Interviewer: The target is a TetR family transcriptional regulator from Lactobacillaceae.

Target sequence: MPTKRSQLMYQHITSVTMKILQTVPFSKLSIKQICDIADINRNTFYRHFHDKYDLMNAILSVTFKQFFEHVDLDTFKASPFSILQDLQMNQYIDILDFQLQDTEFKKIFDTAVFKHLFKLSDDPEFIWTLGEIYVVSIWNQQRKHPYDTAEGYRILDEIIRTKRFPTD

Starting minibinder: SDEDKKKFSELLSKLKKAGKKLLSEKDPDKQSKAMFDLVQAFADLFIFVIKKADDPDFEDLVETIFDAVQEAFFPPDGKLSN

Predicted structure:
């Protein structure tokens, strides 16, 4: 059983890492950088994580679980983009948009989606809804002017509800 | 196996076709069908790949799916060449 001190250190390392990831691509992230900013030695880091890939997997797994713990699933299925308006969820989206440009991060993220997110439920409707979100998201990203405001996110939710894309 | 490779290739082809049709189609009813087909292809691919989580090719299969999405939706000038 992990001690309270060990659990707090785990949270400290992950929190520091999330802050660094706002501006540093994962491929350029080093354990030295994490340890320097967290004010810990490498031995302390390795007591919790094998390497930065293990750390990133842990962060993604916890983030996926926390998102669905805090959201009513029926509301999420109906209006997923509007729920992402929450400041905390928007902050995760900004980190994700930045990091998905990094090839090493993209591989870990894509794998973590299959290992952690899609396995949160065996319900085919859950997988279907995640597919709809993904399709609408990539459709939006290819637009000349992607929707990115509160009203814009309601438009994306309407696409999911109606299965119809807006005309220009 | 050969059957698995054929199944994966067929699902991937459906994904690419549906994605390209969604972007090029202006008729709302045809766009709606292309979206449905694309989501169905994603769902089928995700279920197929999840069952192979212990396969040594798992990460390559995941990468191949998302590369196909990028090709279908984000065809930069460099992707028009082989």
């Amino acid at each position: 059983m992990p001690t309270k001190r060990s659990q707090l250190m785990y949270q400290h390392i992950t929190s520091v890492t999330m802050k660094i990831l706002q501006t540093v691509p994962f491929s350029k992230l080093s354990i030295k950088q994490i340890c320097d900013i967290a004010d810990i030695n490498r031995n302390t880091f390795y007591r919790h994580f094998h390497d930065k890939y293990d750390l990133m997997n842990a962060i993604l797994s916890v983030t996926f679980k926390q998102f669905f713990e805090h959201v009513d699933l029926d509301t999420f299925k109906a209006s997923p983009f509007s729920i992402l308006q929450d400041l905390q969820m928007n902050q995760y989206i900004d980190i994700l948009d930045f990091q998905l440009q990094d090839t090493e991060f993209k591989k870990i993220f894509d794998t973590a989606v299959f290992k952690h997110l899609f396995k949160l439920s065996d319900d085919p409707e859950f997988i279907w809804t995640l597919g709809e979100i993904y399709v609408v998201s990539i459709w939006n990203q290819q637009r000349k002017h992607p929707y990115d405001t509160a009203e814009g996110y309601r438009i994306l939710d309407e696409i999911i509800r109606t299965k119809r894309f807006p005309t220009d | 196996s050969d059957e698995d490779k054929k199944k994966f290739s067929e699902l991937l082809s459906k994904l690419k076709k549906a994605g390209k049709k969604l972007l090029s189609e202006k008729d709302p009813d045809k766009q709606s069908k292309a979206m449905f087909d694309l989501v169905q292809a994603f769902a089928d691919l995700f279920i197929f790949v999840i069952k192979k989580a212990d396969d040594p090719d798992f990460e390559d299969l995941v990468e191949t799916i998302f590369d196909a999405v990028q090709e279908a939706f984000f065809p930069p000038d460099g992707k028009l060449s082989n």

Designer: All structures and binding changes here are a computational model's predictions, not experimental observations.

Interviewer: The first round changes the binder's valine 39 to leucine, valine 49 to leucine and phenylalanine 66 to histidine. What happens?

Designer: Predicted affinity is lower. In the starting design, Val39 on helix 2 nestles among the target's Trp128, Gly131, Glu132 and Val135, while Val49 and Phe66 both meet its Phe114. The variant cannot be placed reliably, and no substitution can be singled out, so the starting design remains the incumbent.

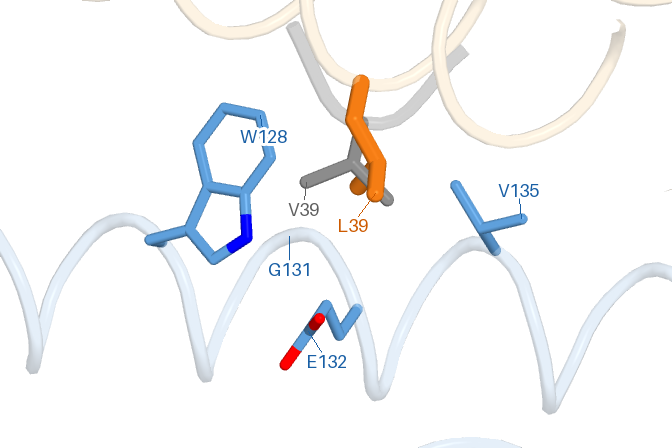
Valine 39 to leucine beside the target's Trp128, Gly131, Glu132 and Val135, with the old side chain gray, the new one orange and target residues blue. Only one of the repeated predictions is pictured each time, with dashes for its possible hydrogen bonds; only those that persist from model to model count as bonds in the text.

Interviewer: What about aspartate 29 to serine?

Designer: The modelled interaction gets weaker. The binder's Asp29, early in helix 2, forms a salt bridge with the target's Arg164. The new pose is uncertain, but a neutral serine cannot supply that charge pairing, which probably explains the loss.

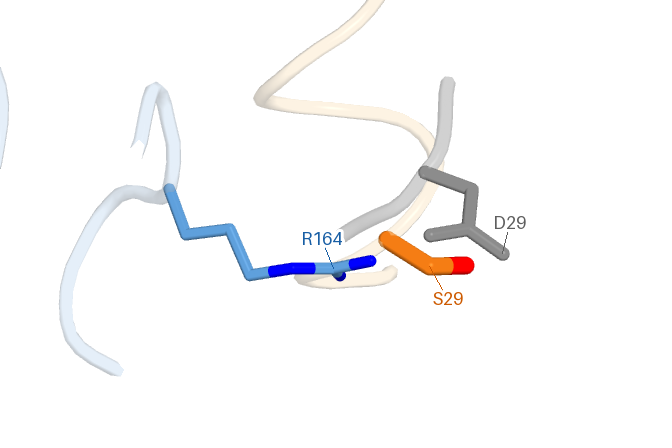
Aspartate 29 to serine near the target's Arg164, with the variant laid onto the earlier pose.

Interviewer: And methionine 35 to phenylalanine?

Designer: It ranks worse. Met35, on helix 2, lies among the target's Glu132, Ile159, Lys163 and Phe165. A rigid ring may fit that space less well than a flexible chain, though there is no dependable pose to confirm it.

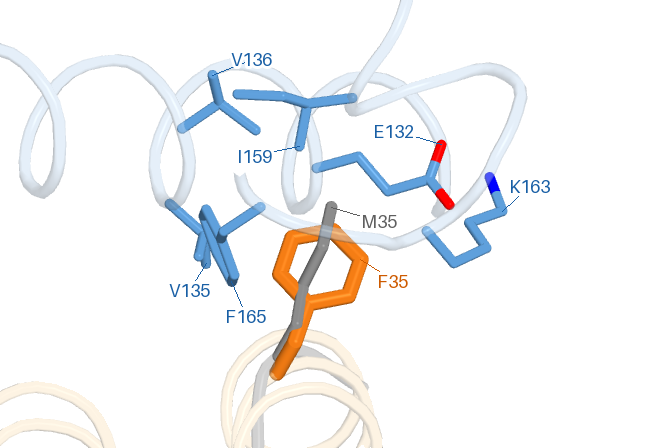
Methionine 35 to phenylalanine among the target's Glu132, Ile159, Lys163 and Phe165.

Interviewer: How does leucine 38 to tyrosine fare?

Designer: That is expected to reduce affinity. Leu38 makes a hydrophobic contact from helix 2 to the target's Val135. Tyrosine's placement is unresolved, but its extra length and polar tip may suit that spot poorly.

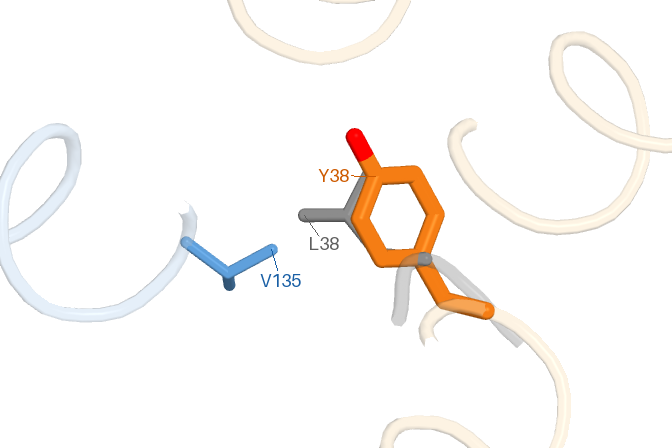
Leucine 38 to tyrosine beside the target's Val135.

Interviewer: Next come leucine 22 to phenylalanine, proline 28 to aspartate and valine 39 to isoleucine.

Designer: Together they lower predicted affinity. In the incumbent, Leu22 on helix 1 rests against the target's Phe165, Pro28 only grazes its Arg164, and Val39 faces its Gly131. With no trustworthy new pose, I cannot apportion the loss.

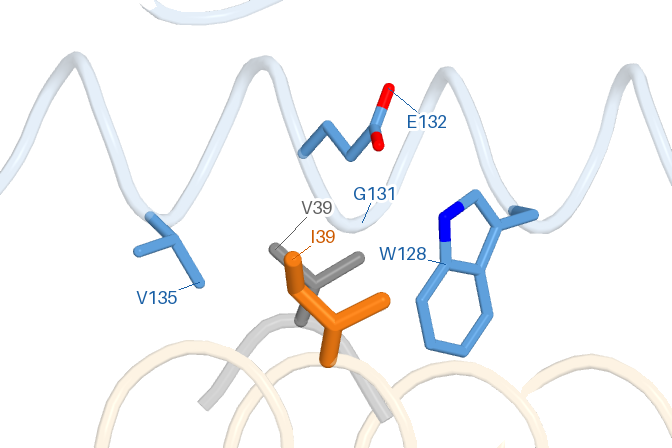
Valine 39 to isoleucine near the target's Trp128, Gly131, Glu132 and Val135.

Interviewer: What about leucine 23 to serine, leucine 38 to tryptophan and isoleucine 47 to leucine?

Designer: The variant ranks worse, and its binding geometry is unclear. Leu23 on helix 1 touches the target's Gln142, whereas the binder's Ile47 has no consistent partner. Tryptophan may crowd the target's Val135, as tyrosine might, but trimming Leu23 could matter too.

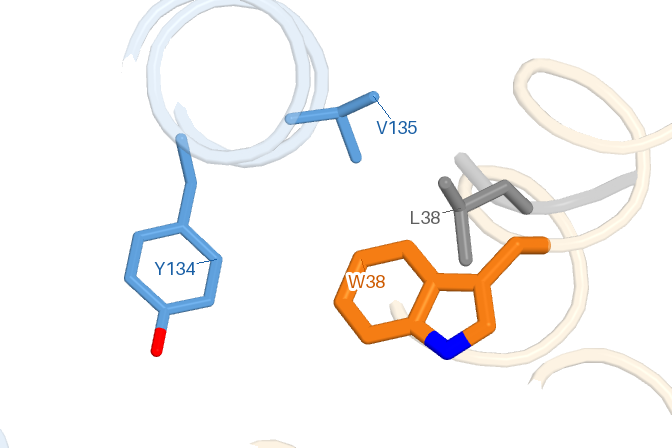
Leucine 38 to tryptophan beside the target's Tyr134 and Val135.

Interviewer: What does methionine 35 to isoleucine do?

Designer: It weakens the modelled interaction, leaving no reliable pose. Isoleucine, like phenylalanine, is hydrophobic, so that property alone seems insufficient. I infer that methionine's slender, unbranched chain fits best between the target's Ile159 and Phe165.

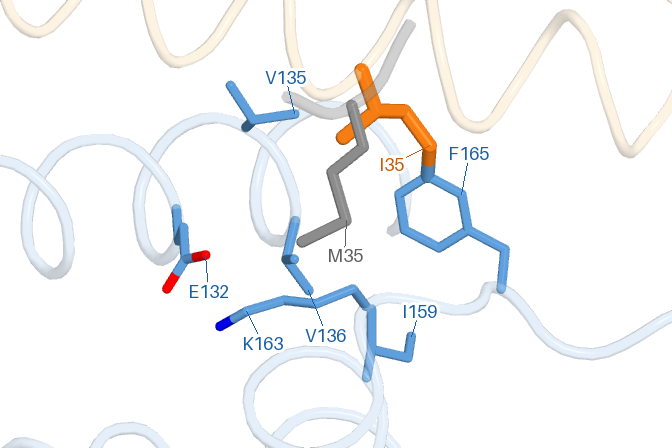
Methionine 35 to isoleucine among the target's Glu132, Ile159, Lys163 and Phe165.

Interviewer: And phenylalanine 66 to tryptophan?

Designer: Predicted affinity is about the same. Phe66, on helix 3, contacts the target's Asp110, Phe114 and Tyr134. Another aromatic ring might do similar work, but the variant's pose is too uncertain to say. The incumbent keeps phenylalanine.

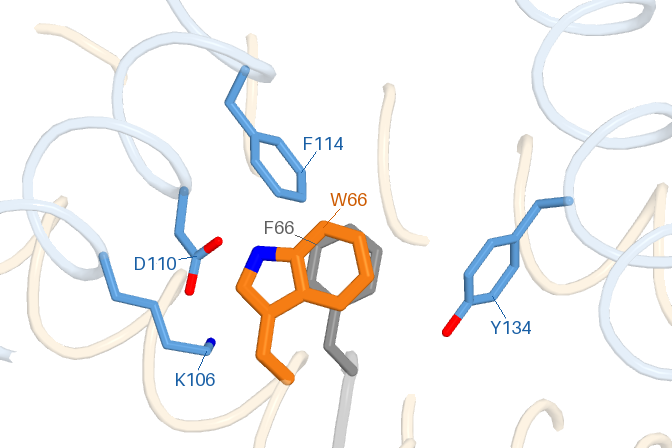
Phenylalanine 66 to tryptophan near the target's Asp110, Phe114 and Tyr134.

Interviewer: This round combines leucine 23 to isoleucine, leucine 38 to arginine and glutamate 63 to aspartate.

Designer: The combination is expected to reduce affinity. The leucines meet the target's Gln142 and Val135 respectively, while Glu63 on helix 3 merely brushes its Lys107. Putting a charge beside Val135 is a plausible cost, although it is not isolated and the new contacts are unknown.

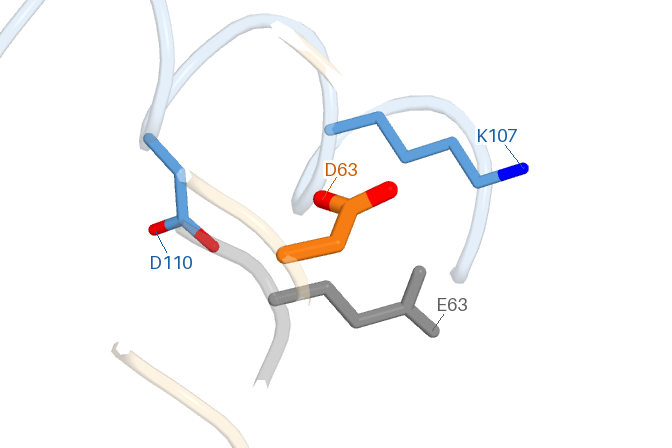
Glutamate 63 to aspartate near the target's Lys107 and Asp110.

Interviewer: What comes of phenylalanine 58 to histidine?

Designer: The ranking is essentially unchanged, so the incumbent stays. Phe58, on helix 3, lies against the target's Thr111, Phe114 and Lys115, whereas histidine finds no lasting contact. Elsewhere, the binder's Phe42 trades the target's Val135 for Gly131, and its Val69 leaves the target's Ile138. The Phe58 contacts may contribute little in this pose.

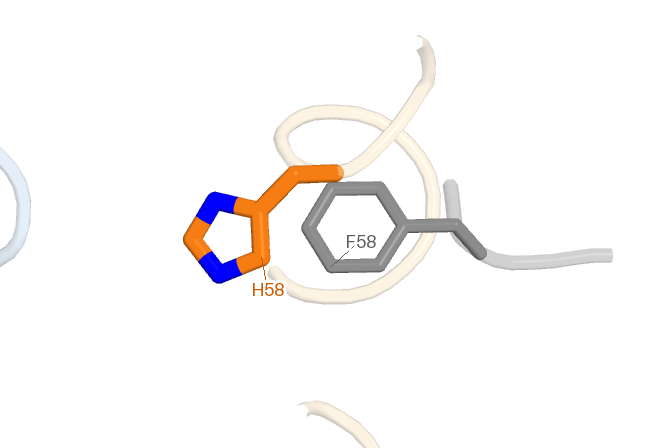
Phenylalanine 58 to histidine, with the old binder laid onto the new pose and no target residue close enough to draw.

Interviewer: Now serine 32 to tryptophan, glutamine 40 to valine and glutamate 63 to aspartate.

Designer: The modelled interaction gets weaker. On helix 2, Ser32 hydrogen-bonds to the backbone of the target's Lys163, and Gln40 leans on its Trp128. Tryptophan lacks serine's hydroxyl and valine has less reach than glutamine, but the variant has no settled pose, and any of the three substitutions could contribute.

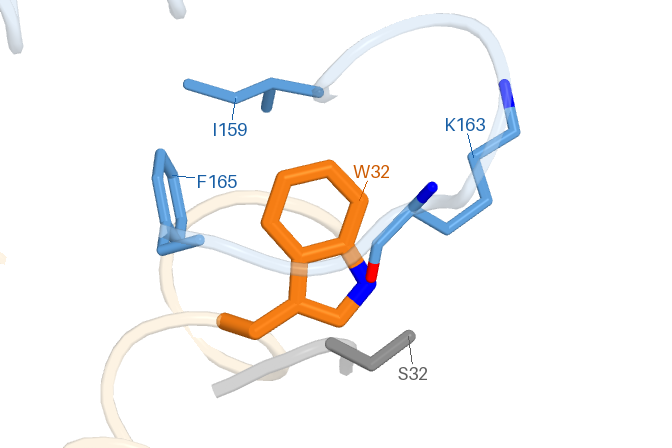
Serine 32 to tryptophan near the target's Ile159, Lys163 and Phe165.

Interviewer: How about valine 62 to lysine?

Designer: Predicted affinity falls. Val62, on helix 3, touches the target's Asp110 and Phe114. Lysine could in principle pair with that aspartate, but no convincing pose emerges. A nonpolar side chain probably suits the Phe114 ring better.

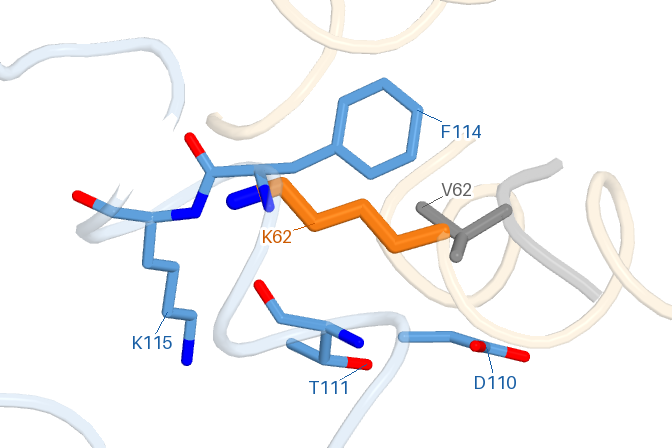
Valine 62 to lysine near the target's Asp110, Thr111, Phe114 and Lys115, with the variant laid onto the earlier pose.

Interviewer: And valine 39 to threonine?

Designer: It ranks far better and becomes the incumbent. Threonine has nearly valine's shape, with a hydroxyl replacing a methyl. It keeps the target's Trp128, Gly131 and Glu132 but gives up Val135. The binder's Phe42 now reaches the target's Ile138, and its Phe46 gains the target's Ile127 and Leu130. Meanwhile, the binder's Met35 loses the target's Glu132, and its Val69 loses the target's Tyr134 and Ile138.

A small polar group may sit more comfortably by Glu132 and let helix 2 settle differently. No new hydrogen bond appears, though, so the contacts only partly explain so large a gain.

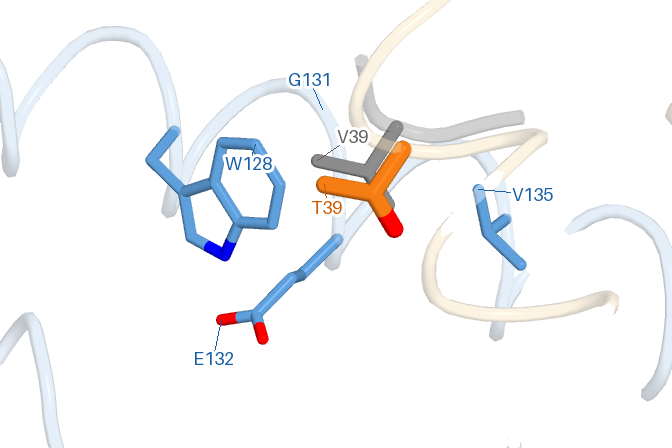
Valine 39 to threonine among the target's Trp128, Gly131, Glu132 and Val135.

Interviewer: What follows from leucine 22 to phenylalanine, threonine 39 to phenylalanine and phenylalanine 66 to leucine?

Designer: Predicted affinity is far lower, with no credible pose. The substitutions alter contacts with the target's Phe165, Gly131 and Phe114 respectively. Glycine lets a neighbouring helix come close, so a ring at binder position 39 may not fit. Every variant with a larger residue there ranks worse, but each carries other substitutions too.

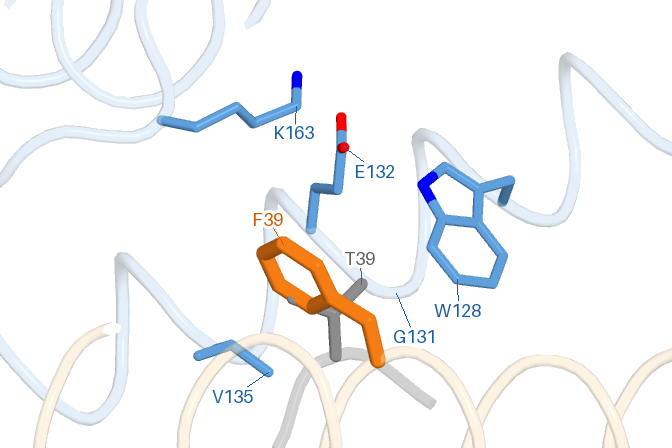
Threonine 39 to phenylalanine near the target's Trp128, Gly131, Glu132 and Val135.

Interviewer: Next are glutamate 59 to aspartate, valine 62 to isoleucine and valine 69 to isoleucine.

Designer: These are expected to enhance affinity, and all three join Thr39 in the new incumbent. They all sit on helix 3. Glu59 touches the target's Thr111, whereas Asp59 forms a salt bridge with its Lys119. Val62 meets the target's Asp110, Thr111 and Phe114, while Ile62 meets Phe114, Lys115, Phe118 and Lys119. Ile69 reaches the target's Tyr134, where Val69 has no stable partner.

The binder's Phe58 also leaves the target's Thr111 and Phe114, its Val49 moves from the target's Phe114 to Phe118, and its Phe42 and Ile50 gain the target's Gly131 and Ile127 respectively. Helix 3 appears to slide along the target. Both charge pairing and added hydrophobic contact may help, but the credit belongs to the set.

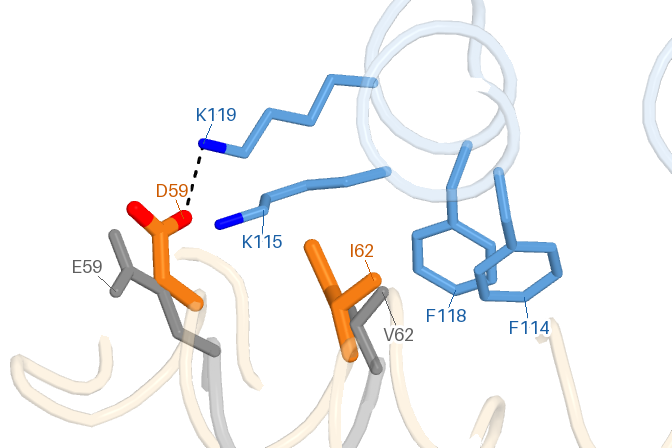
Valine 62 to isoleucine and glutamate 59 to aspartate near the target's Phe114, Lys115, Phe118 and Lys119, with the old binder laid onto the new pose.

Interviewer: What does phenylalanine 42 to isoleucine do?

Designer: The modelled interaction gets much weaker. Phe42, on helix 2, spans the target's Gly131, Tyr134, Val135 and Ile138, while isoleucine retains only Gly131 and Tyr134. The binder's Asp59 also loses its salt bridge and touches the target's Lys115 instead, and the binder's Phe66 replaces Phe46 against the target's Tyr134. The broad ring seems to fill this patch and steady the surrounding contacts.

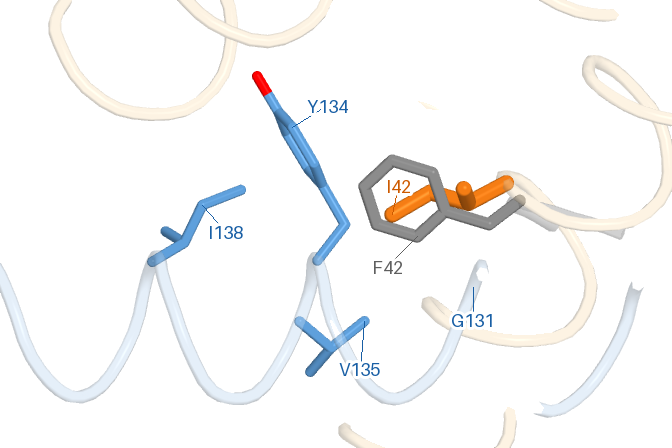
Phenylalanine 42 to isoleucine among the target's Gly131, Tyr134, Val135 and Ile138.

Interviewer: And glycine 19 to alanine, glutamine 70 to arginine and serine 81 to leucine?

Designer: That variant ranks far worse, and its position on the target is uncertain. Gly19 on helix 1 and Ser81 in the tail make no persistent target contact, and Gln70 on helix 3 just skims the target's Tyr134. These contacts do not explain the drop.

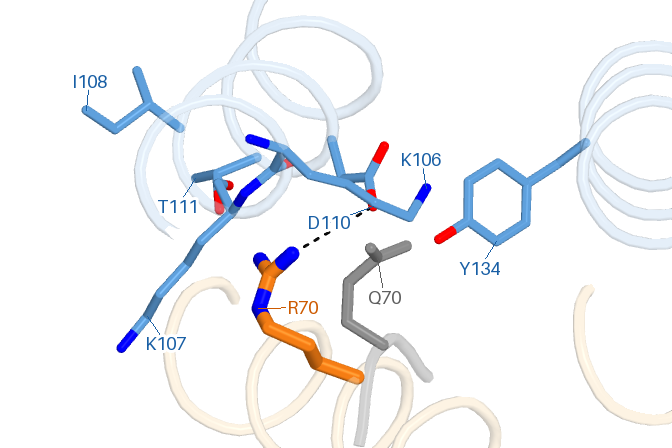
Glutamine 70 to arginine near the target's Lys106, Lys107, Asp110 and Tyr134.

Interviewer: Which design comes out best overall?

Designer: The incumbent carrying Thr39, Asp59, Ile62 and Ile69. It ranks far better than the start, and its predicted interface is confident.

Final sequence: SDEDKKKFSELLSKLKKAGKKLLSEKDPDKQSKAMFDLTQAFADLFIFVIKKADDPDFDDLIETIFDAIQEAFFPPDGKLSN

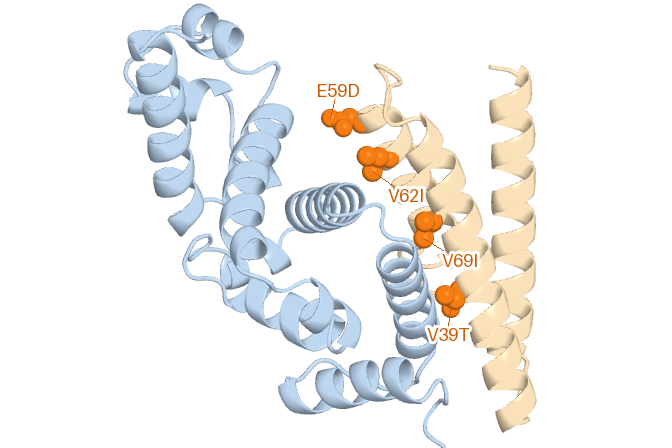
The final complex, with the target pale blue, the binder pale orange and side chains that differ from the start as orange spheres.

Interviewer: What does this target want from a binder?

Designer: On helix 2, the predictions favor small, polar Thr39 facing the target's Trp128, Gly131 and Glu132, and aromatic Phe42 across its Tyr134, Val135 and Ile138. They also favor flexible Met35 by the target's Ile159 and Phe165, Leu38 against its Val135, and acidic Asp29 opposite its Arg164. The binder's Phe46 covers the hydrophobic patch around the target's Phe114, Phe118 and Ile127, though it is never varied alone or in a group.

On helix 3, they favor a combination: hydrophobic Ile62 and Ile69 against the target's Phe114, Phe118 and Tyr134, with acidic Asp59 pairing with its Lys119. The binder's Glu63 adds a modelled salt bridge to the target's Lys115.

They argue against removing the binder's charge at 29, placing a ring or branched chain at 35, tyrosine at 38 or lysine at 62, and swapping the ring at 42 for isoleucine. Larger residues at 39 also look unfavorable, though that evidence comes only from combined substitutions.